The target is a GrpB domain from Actinomycetes, a predicted nucleotidyltransferase of the UPF0157 family.

Target sequence: MEDVAPVVEVVAYDPAWPERFTAARRLLVGALPTAVSIEHIGSTSVPGLAAKPIIDIQVVVPEVEAVLADLRPLEQLGYVYRPLVFPDDDQHLFFPRDTAGKRTEHLHVFGVTSPVPAENRLFRAYLAADAGAARRYEAAKRLAAERHPDSRARYGAAKEDAMRQLAAEARLWGSSTG

Starting minibinder, 72 residues: RAEAERYLRAFRRIVRAFAERVGLDPGESERLARRVRSAPDNADEAETRRLFEEGMLDFLREFQRRLAERRR

Nothing here was measured in a lab: the structures are predictions, and every outcome was judged from the computed interface.

## Trial 1: F18W and L60F

Two hydrophobic binder residues grew larger, with F18W in helix 1 and L60F in helix 3. The starting design had no reliable placement on the target, so neither old residue had contacts to assign. The variant ranked lower than the start. Its placement was also uncertain, leaving no structural explanation for the drop.

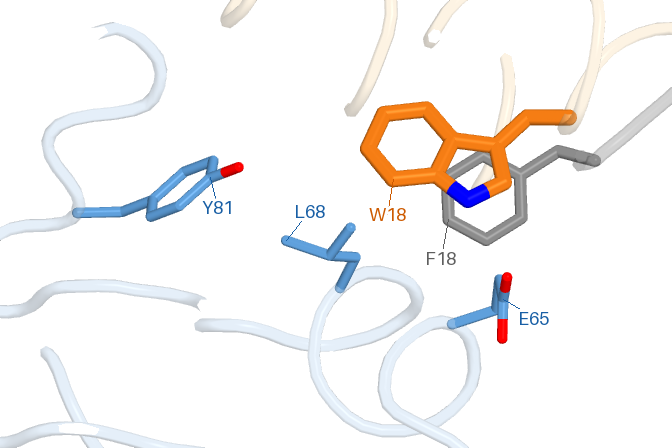
F18W near target E65, L68 and Y81, with the old side chain in gray, the new one in orange and target residues in blue. Here and below, any dashes link polar atoms that lie close in one sampled model; the text counts only contacts that most of the models share.

## Trial 2: R6L, R21Y and M56V

R6L and R21Y removed positive charges from the binder's first helix, while M56V put a shorter, branched side chain in helix 3. Compared with the start, the trio was predicted to impair binding. With neither design settled on the target, no swap could be singled out.

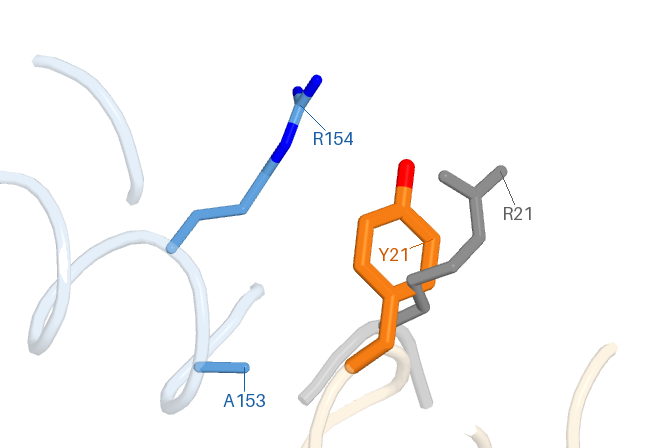
R21Y near target A153 and R154, with the old binder laid onto the new pose.

## Trial 3: R21Q and L57A

R21Q exchanged a charge in helix 1 for a neutral amide, and L57A trimmed a leucine in helix 3 to a methyl group. This pair was predicted to be deleterious. There was still no dependable interface from which to read a cause, and the start remained the best design so far.

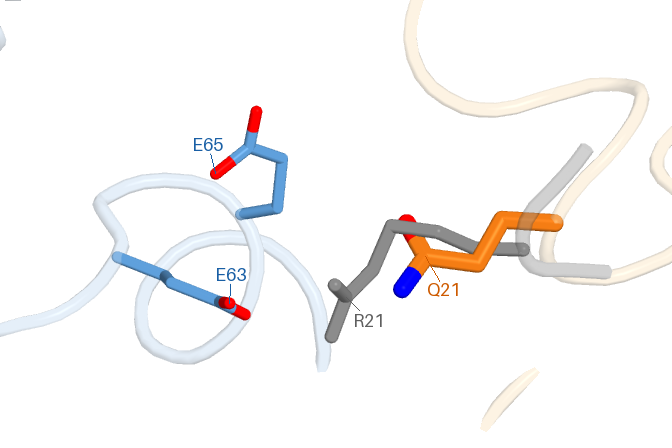
R21Q with target E63 and E65.

## Trial 4: F52Y, Q64R and A68E

All three swaps lay in the binder's third helix, where the old residues had no established contacts. F52Y added a hydroxyl, Q64R a positive charge and A68E a negative one. The design ranked higher than the start, and all three were carried forward.

The binder now had a well-defined pose. Its E68 formed a salt bridge with target R72, its R64 lay against target D70 and R72, and its Y52 just grazed target L84. The salt bridge may have helped fix the helix in place, despite the like charges of binder R64 and target R72 sitting close together. The swaps arrived as a group, however, so none can take the credit alone.

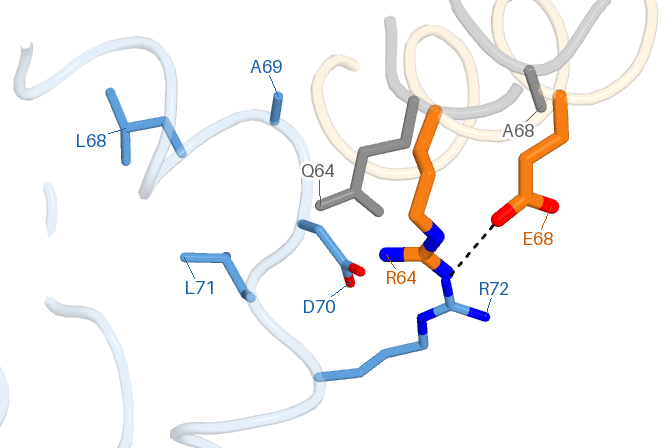
Q64R and A68E beside target L68, A69, D70, L71 and R72.

## Trial 5: R6D and R49Y

R6D reversed the charge of a helix 1 arginine that formed a salt bridge with target D88. R49Y replaced a helix 3 arginine that rested on target L84, close to the positive charge of target R82. Together they were predicted to destabilize the complex.

The pose became uncertain. An aspartate facing D88 would turn attraction into repulsion, a plausible cause, though the tyrosine may also have fitted poorly.

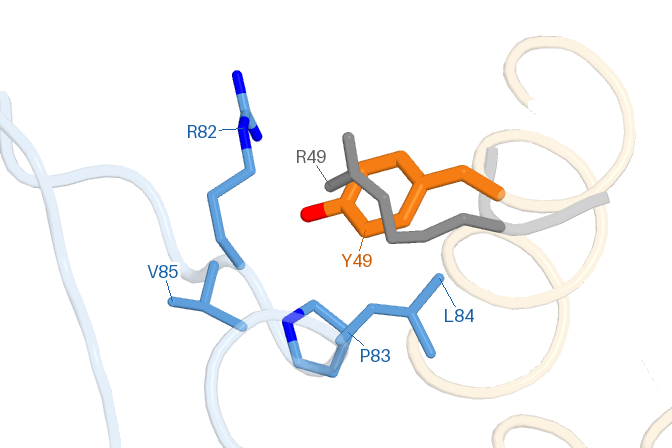
R49Y with target R82, P83, L84 and V85.

## Trial 6: R6F, E53Q and M56L

R6F put an aromatic ring in place of the binder's partner for target D88. In helix 3, E53Q neutralized a glutamate that paired with target R82, and M56L reshaped a nearby methionine. Both E53 and M56 had packed against target P83 and L84. The variant ranked far lower than the best design so far.

No reliable pose remained. Neither phenylalanine nor glutamine can form a salt bridge, so the loss of charge pairing probably mattered. Branched leucine may also have suited the loop less well than flexible methionine.

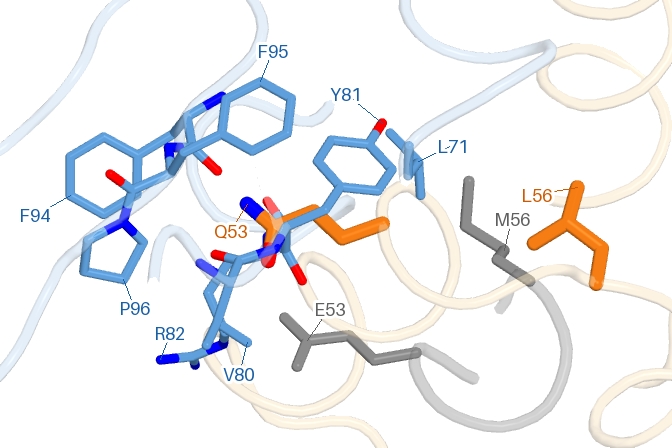
E53Q and M56L laid onto the earlier design's pose, with target residues including Y81, R82 and F94.

## Trial 7: E53F, L57F and R64S

These swaps ran along helix 3. E53F replaced the partner of target R82, L57F enlarged a residue that lightly touched target Y81, and R64S shortened the side chain lying on target D70 and R72. They were predicted to impair binding severely.

The model could no longer place the binder with confidence. Serine would remove the like-charge pairing with target R72, but it would also give up arginine's long packing surface. That loss, the missing salt bridge at binder position 53 or crowding by the new rings could each have contributed.

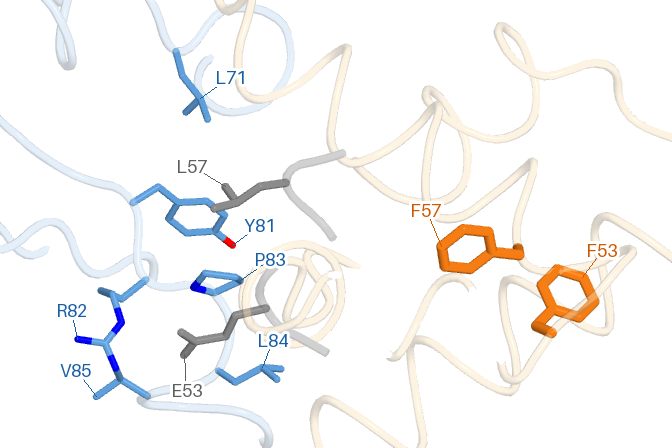
E53F and L57F laid onto the earlier design's pose, near target Y81, R82, P83 and L84.

## Trial 8: R13L and F18N

In helix 1, R13L replaced an arginine that donated a hydrogen bond to the backbone of target P87. F18N replaced a ring that packed against E65, L68 and A69 on a target helix. The pair was predicted to be strongly deleterious.

The defined pose disappeared. Leucine's side chain cannot donate a hydrogen bond, and small, polar asparagine is a poor cover for a largely nonpolar patch, so helix 1 may have lost its hold in both places.

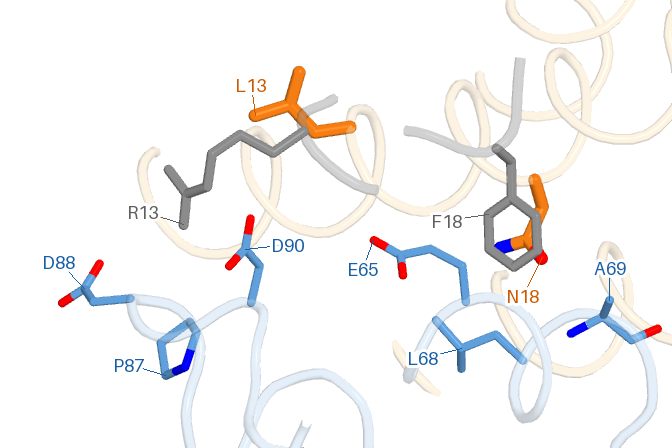
F18N and R13L with target E65, L68, A69, P87, D88 and D90.

## Trial 9: E53Q and M56E

E53Q again took the charge from the partner of target R82, while M56E introduced one at the position covering target P83 and L84. In effect, the acid moved about one turn along helix 3. The resulting design ranked much lower.

It had no trustworthy pose, so there was no sign that the relocated acid could stand in for E53. Pressing a carboxylate against proline and leucine would likely be costly too, since it must shed water without gaining a polar partner.

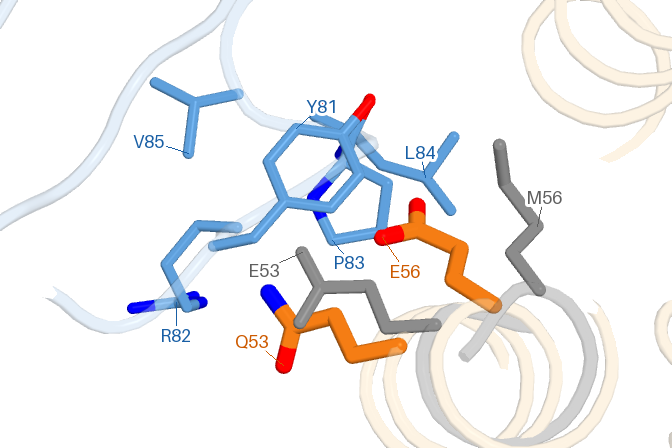
M56E and E53Q laid onto the earlier design's pose, beside target Y81 through V85.

## Trial 10: R6E and R13K

R6E placed an acid where the binder had paired with target D88. R13K kept the positive charge on the residue that reached the backbone of target P87. The model predicted that these swaps would impair binding.

Again the placement was unreliable. As with R6D, repulsion from D88 is a reasonable suspect. Lysine is also shorter than arginine and may have missed the backbone hydrogen bond, but it was not tested alone.

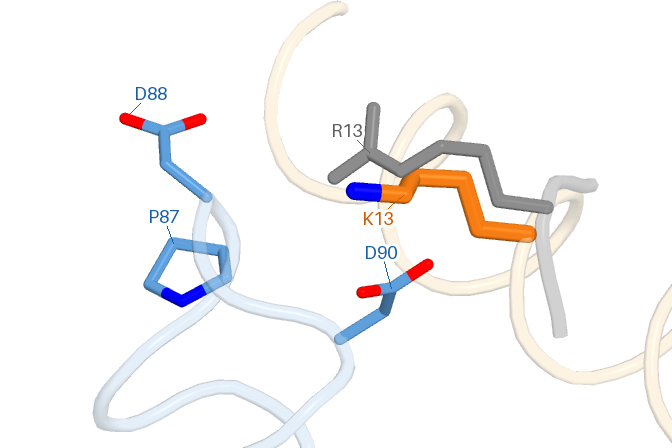
R13K near target P87, D88 and D90.

## Trial 11: R1N and I14L

R1N changed the binder's first residue, which had no steady contact with the target. I14L moved the branch point of a helix 1 side chain that brushed target L68 and Y81. The pair was predicted to improve binding greatly, and this became the best design so far.

Binder N1 made no lasting contact, and L14 only grazed target L68. Elsewhere, binder E53 gained a hydrogen bond to the backbone of target L84. These small changes do not readily explain so large a gain. Leucine favors helices more than isoleucine does and may have helped the binder settle, but that is an inference.

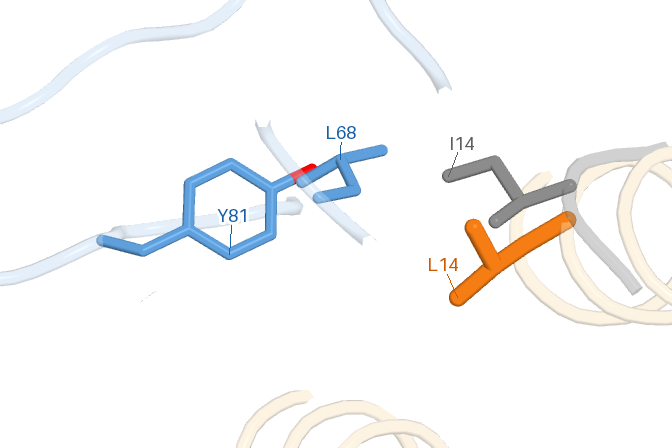
I14L with target L68 and Y81.

## Trial 12: R49A and L57E

R49A cut back the helix 3 arginine that lay on target L84 near R82. L57E made an acid of a leucine that now packed against target Y81. A large destabilization of the complex was predicted.

The pose was no longer well defined. Glutamate is a poor substitute for leucine against an aromatic ring, and alanine would offer L84 little surface. Any relief from removing a positive charge near R82 was apparently outweighed.

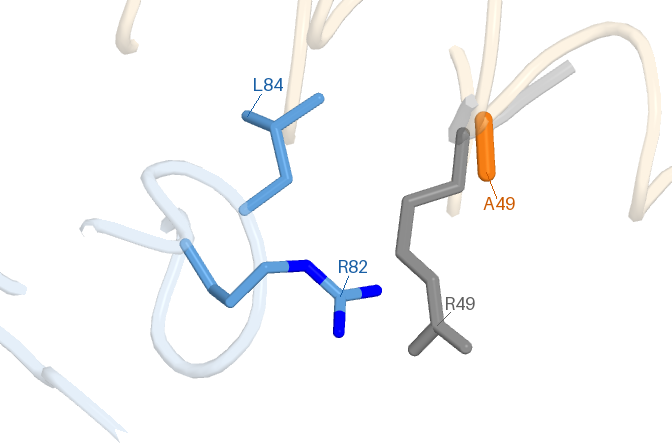
R49A laid onto the earlier design's pose, with target R82 and L84.

## Trial 13: R37K and P40S

R37K and P40S both fell in helix 2, at binder positions with no steady target contact. They were predicted to be beneficial, and both were kept.

Neither new residue made a steady contact either. Binder R21 actually stopped packing on target E65, and binder E53 lost its hydrogen bond to the target L84 backbone, so the contacts do not account for the gain. Replacing the rigid proline may have eased the binder's own fold.

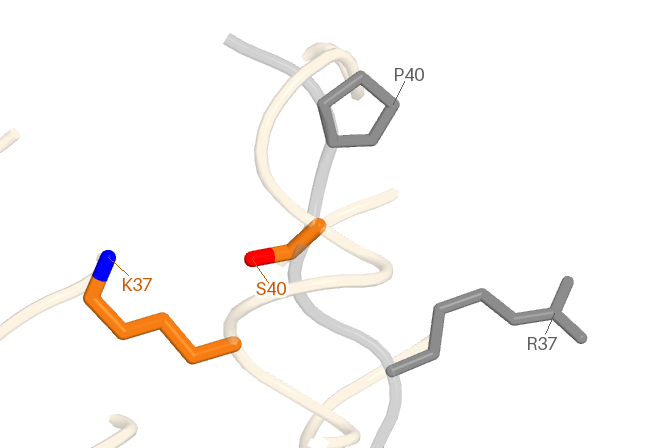
R37K and P40S, with the old binder laid onto the new pose and no target residue close enough to draw.

## Trial 14: R13I, A17H and R64V

R13I removed the binder's hydrogen-bond donor to target P87, and A17H enlarged a helix 1 residue that just reached target E65. R64V shortened the helix 3 side chain resting on target D70 and R72. This combination ranked far below the best design so far.

No dependable pose was found. Isoleucine and valine lack arginine's reach and polar tip, and both are less comfortable in a helix. Those losses seem likely contributors, although the histidine may also have been too bulky.

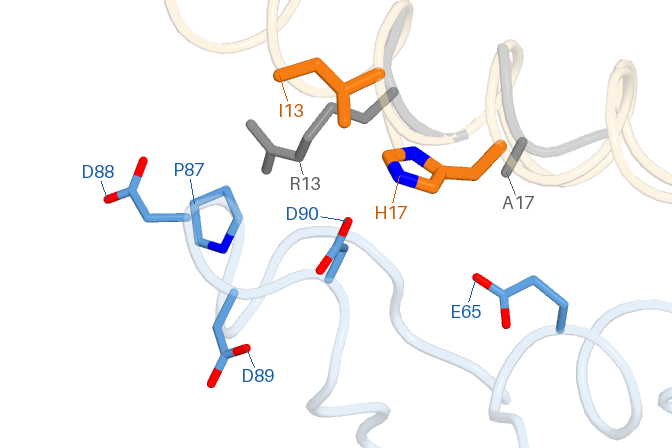
R13I and A17H laid onto the earlier design's pose, near target E65, P87, D88, D89 and D90.

## Trial 15: A39G and R49E

A39G changed a helix 2 residue with no steady target contact. R49E reversed the charge near target R82, replacing an arginine that by now both packed on target L84 and hydrogen-bonded to its backbone. The swaps were predicted to impair binding.

The pose survived, but binder E49 only skimmed R82 and L84, and binder F18 lost its packing on target A69. The glutamate had given up arginine's contacts without forming a salt bridge. Glycine, which made no steady contact, may also have loosened helix 2.

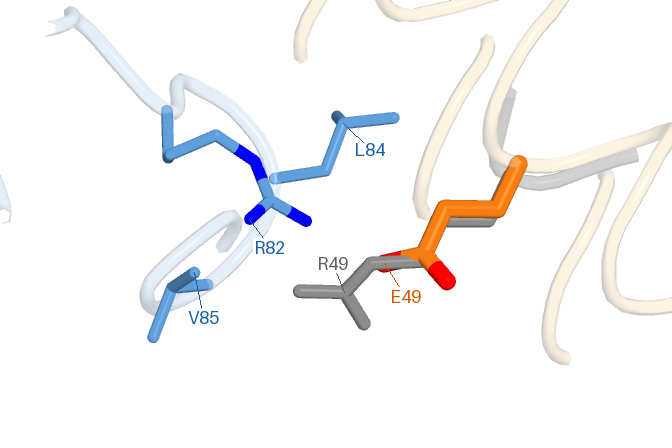
R49E with target R82, L84 and V85.

## Trial 16: L24I, E45D and R49E

Here R49E came with two conservative swaps, L24I in a binder loop and E45D in helix 3. Of the old residues, only R49 had steady contacts, lying on target L84 and bonding to its backbone near R82. The set was predicted to be neutral and was not kept.

This time binder E49 did form a salt bridge with target R82, while I24 and D45 stayed out of steady contact. The new charge pair may simply have offset the lost contacts with L84. Across both trials, glutamate at this position showed no clear advantage.

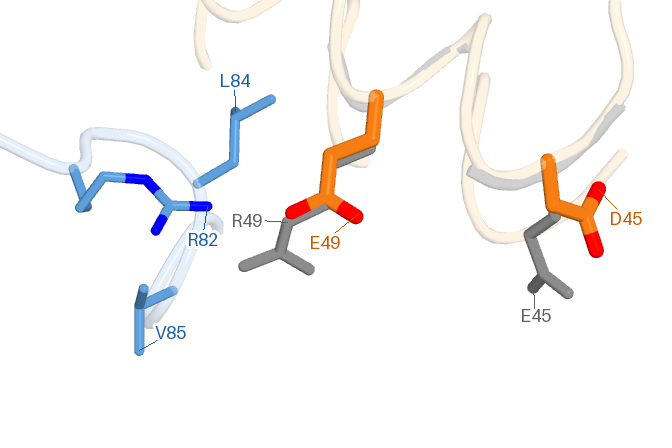
R49E and E45D with target R82, L84 and V85.

## What this target wants

The best design overall came from trial 13. It carried R1N, I14L, R37K, P40S, F52Y, Q64R and A68E, ranked far higher than the start and had a confidently predicted interface.

Final sequence: NAEAERYLRAFRRLVRAFAERVGLDPGESERLARRVKSASDNADEAETRRLYEEGMLDFLREFRRRLEERRR

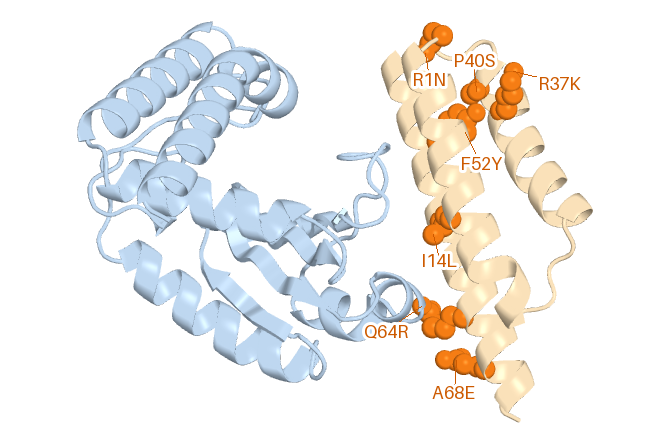
The whole final complex, with the target in pale blue, the binder in pale orange and side chains that differ from the start as orange spheres.

The predictions favor a binder that lays helices 1 and 3 across the target's Y81–D88 loop and E65–R72 stretch, with hydrophobic side chains at the center. Binder F18 covered target E65, L68 and A69, L60 met L68 and Y81, L57 met Y81, and F63 met A69. Along the target loop, binder M56 packed on P83 and L84, Y7 on L84 and P87, and the small A10 on P87.

Around that center, the predictions favor matched charges: binder R6 for target D88, E53 for R82, and E68 for R72. Long arginines also appeared useful at binder position 13, reaching the P87 backbone, and position 64, lying across D70 and R72. Position 49 was more forgiving, accommodating either arginine on L84 or glutamate paired with R82.

The predictions argue against an acid at binder position 6, loss of the acid at 53, shorter side chains at 13 and 64, and polar or charged residues at 18, 56 and 57. They also caution against removing an arginine only because a like charge is nearby. Since every trial combined swaps, these preferences remain inferences. Positions with little or no target contact deserve attention too, as they supplied the largest predicted step forward.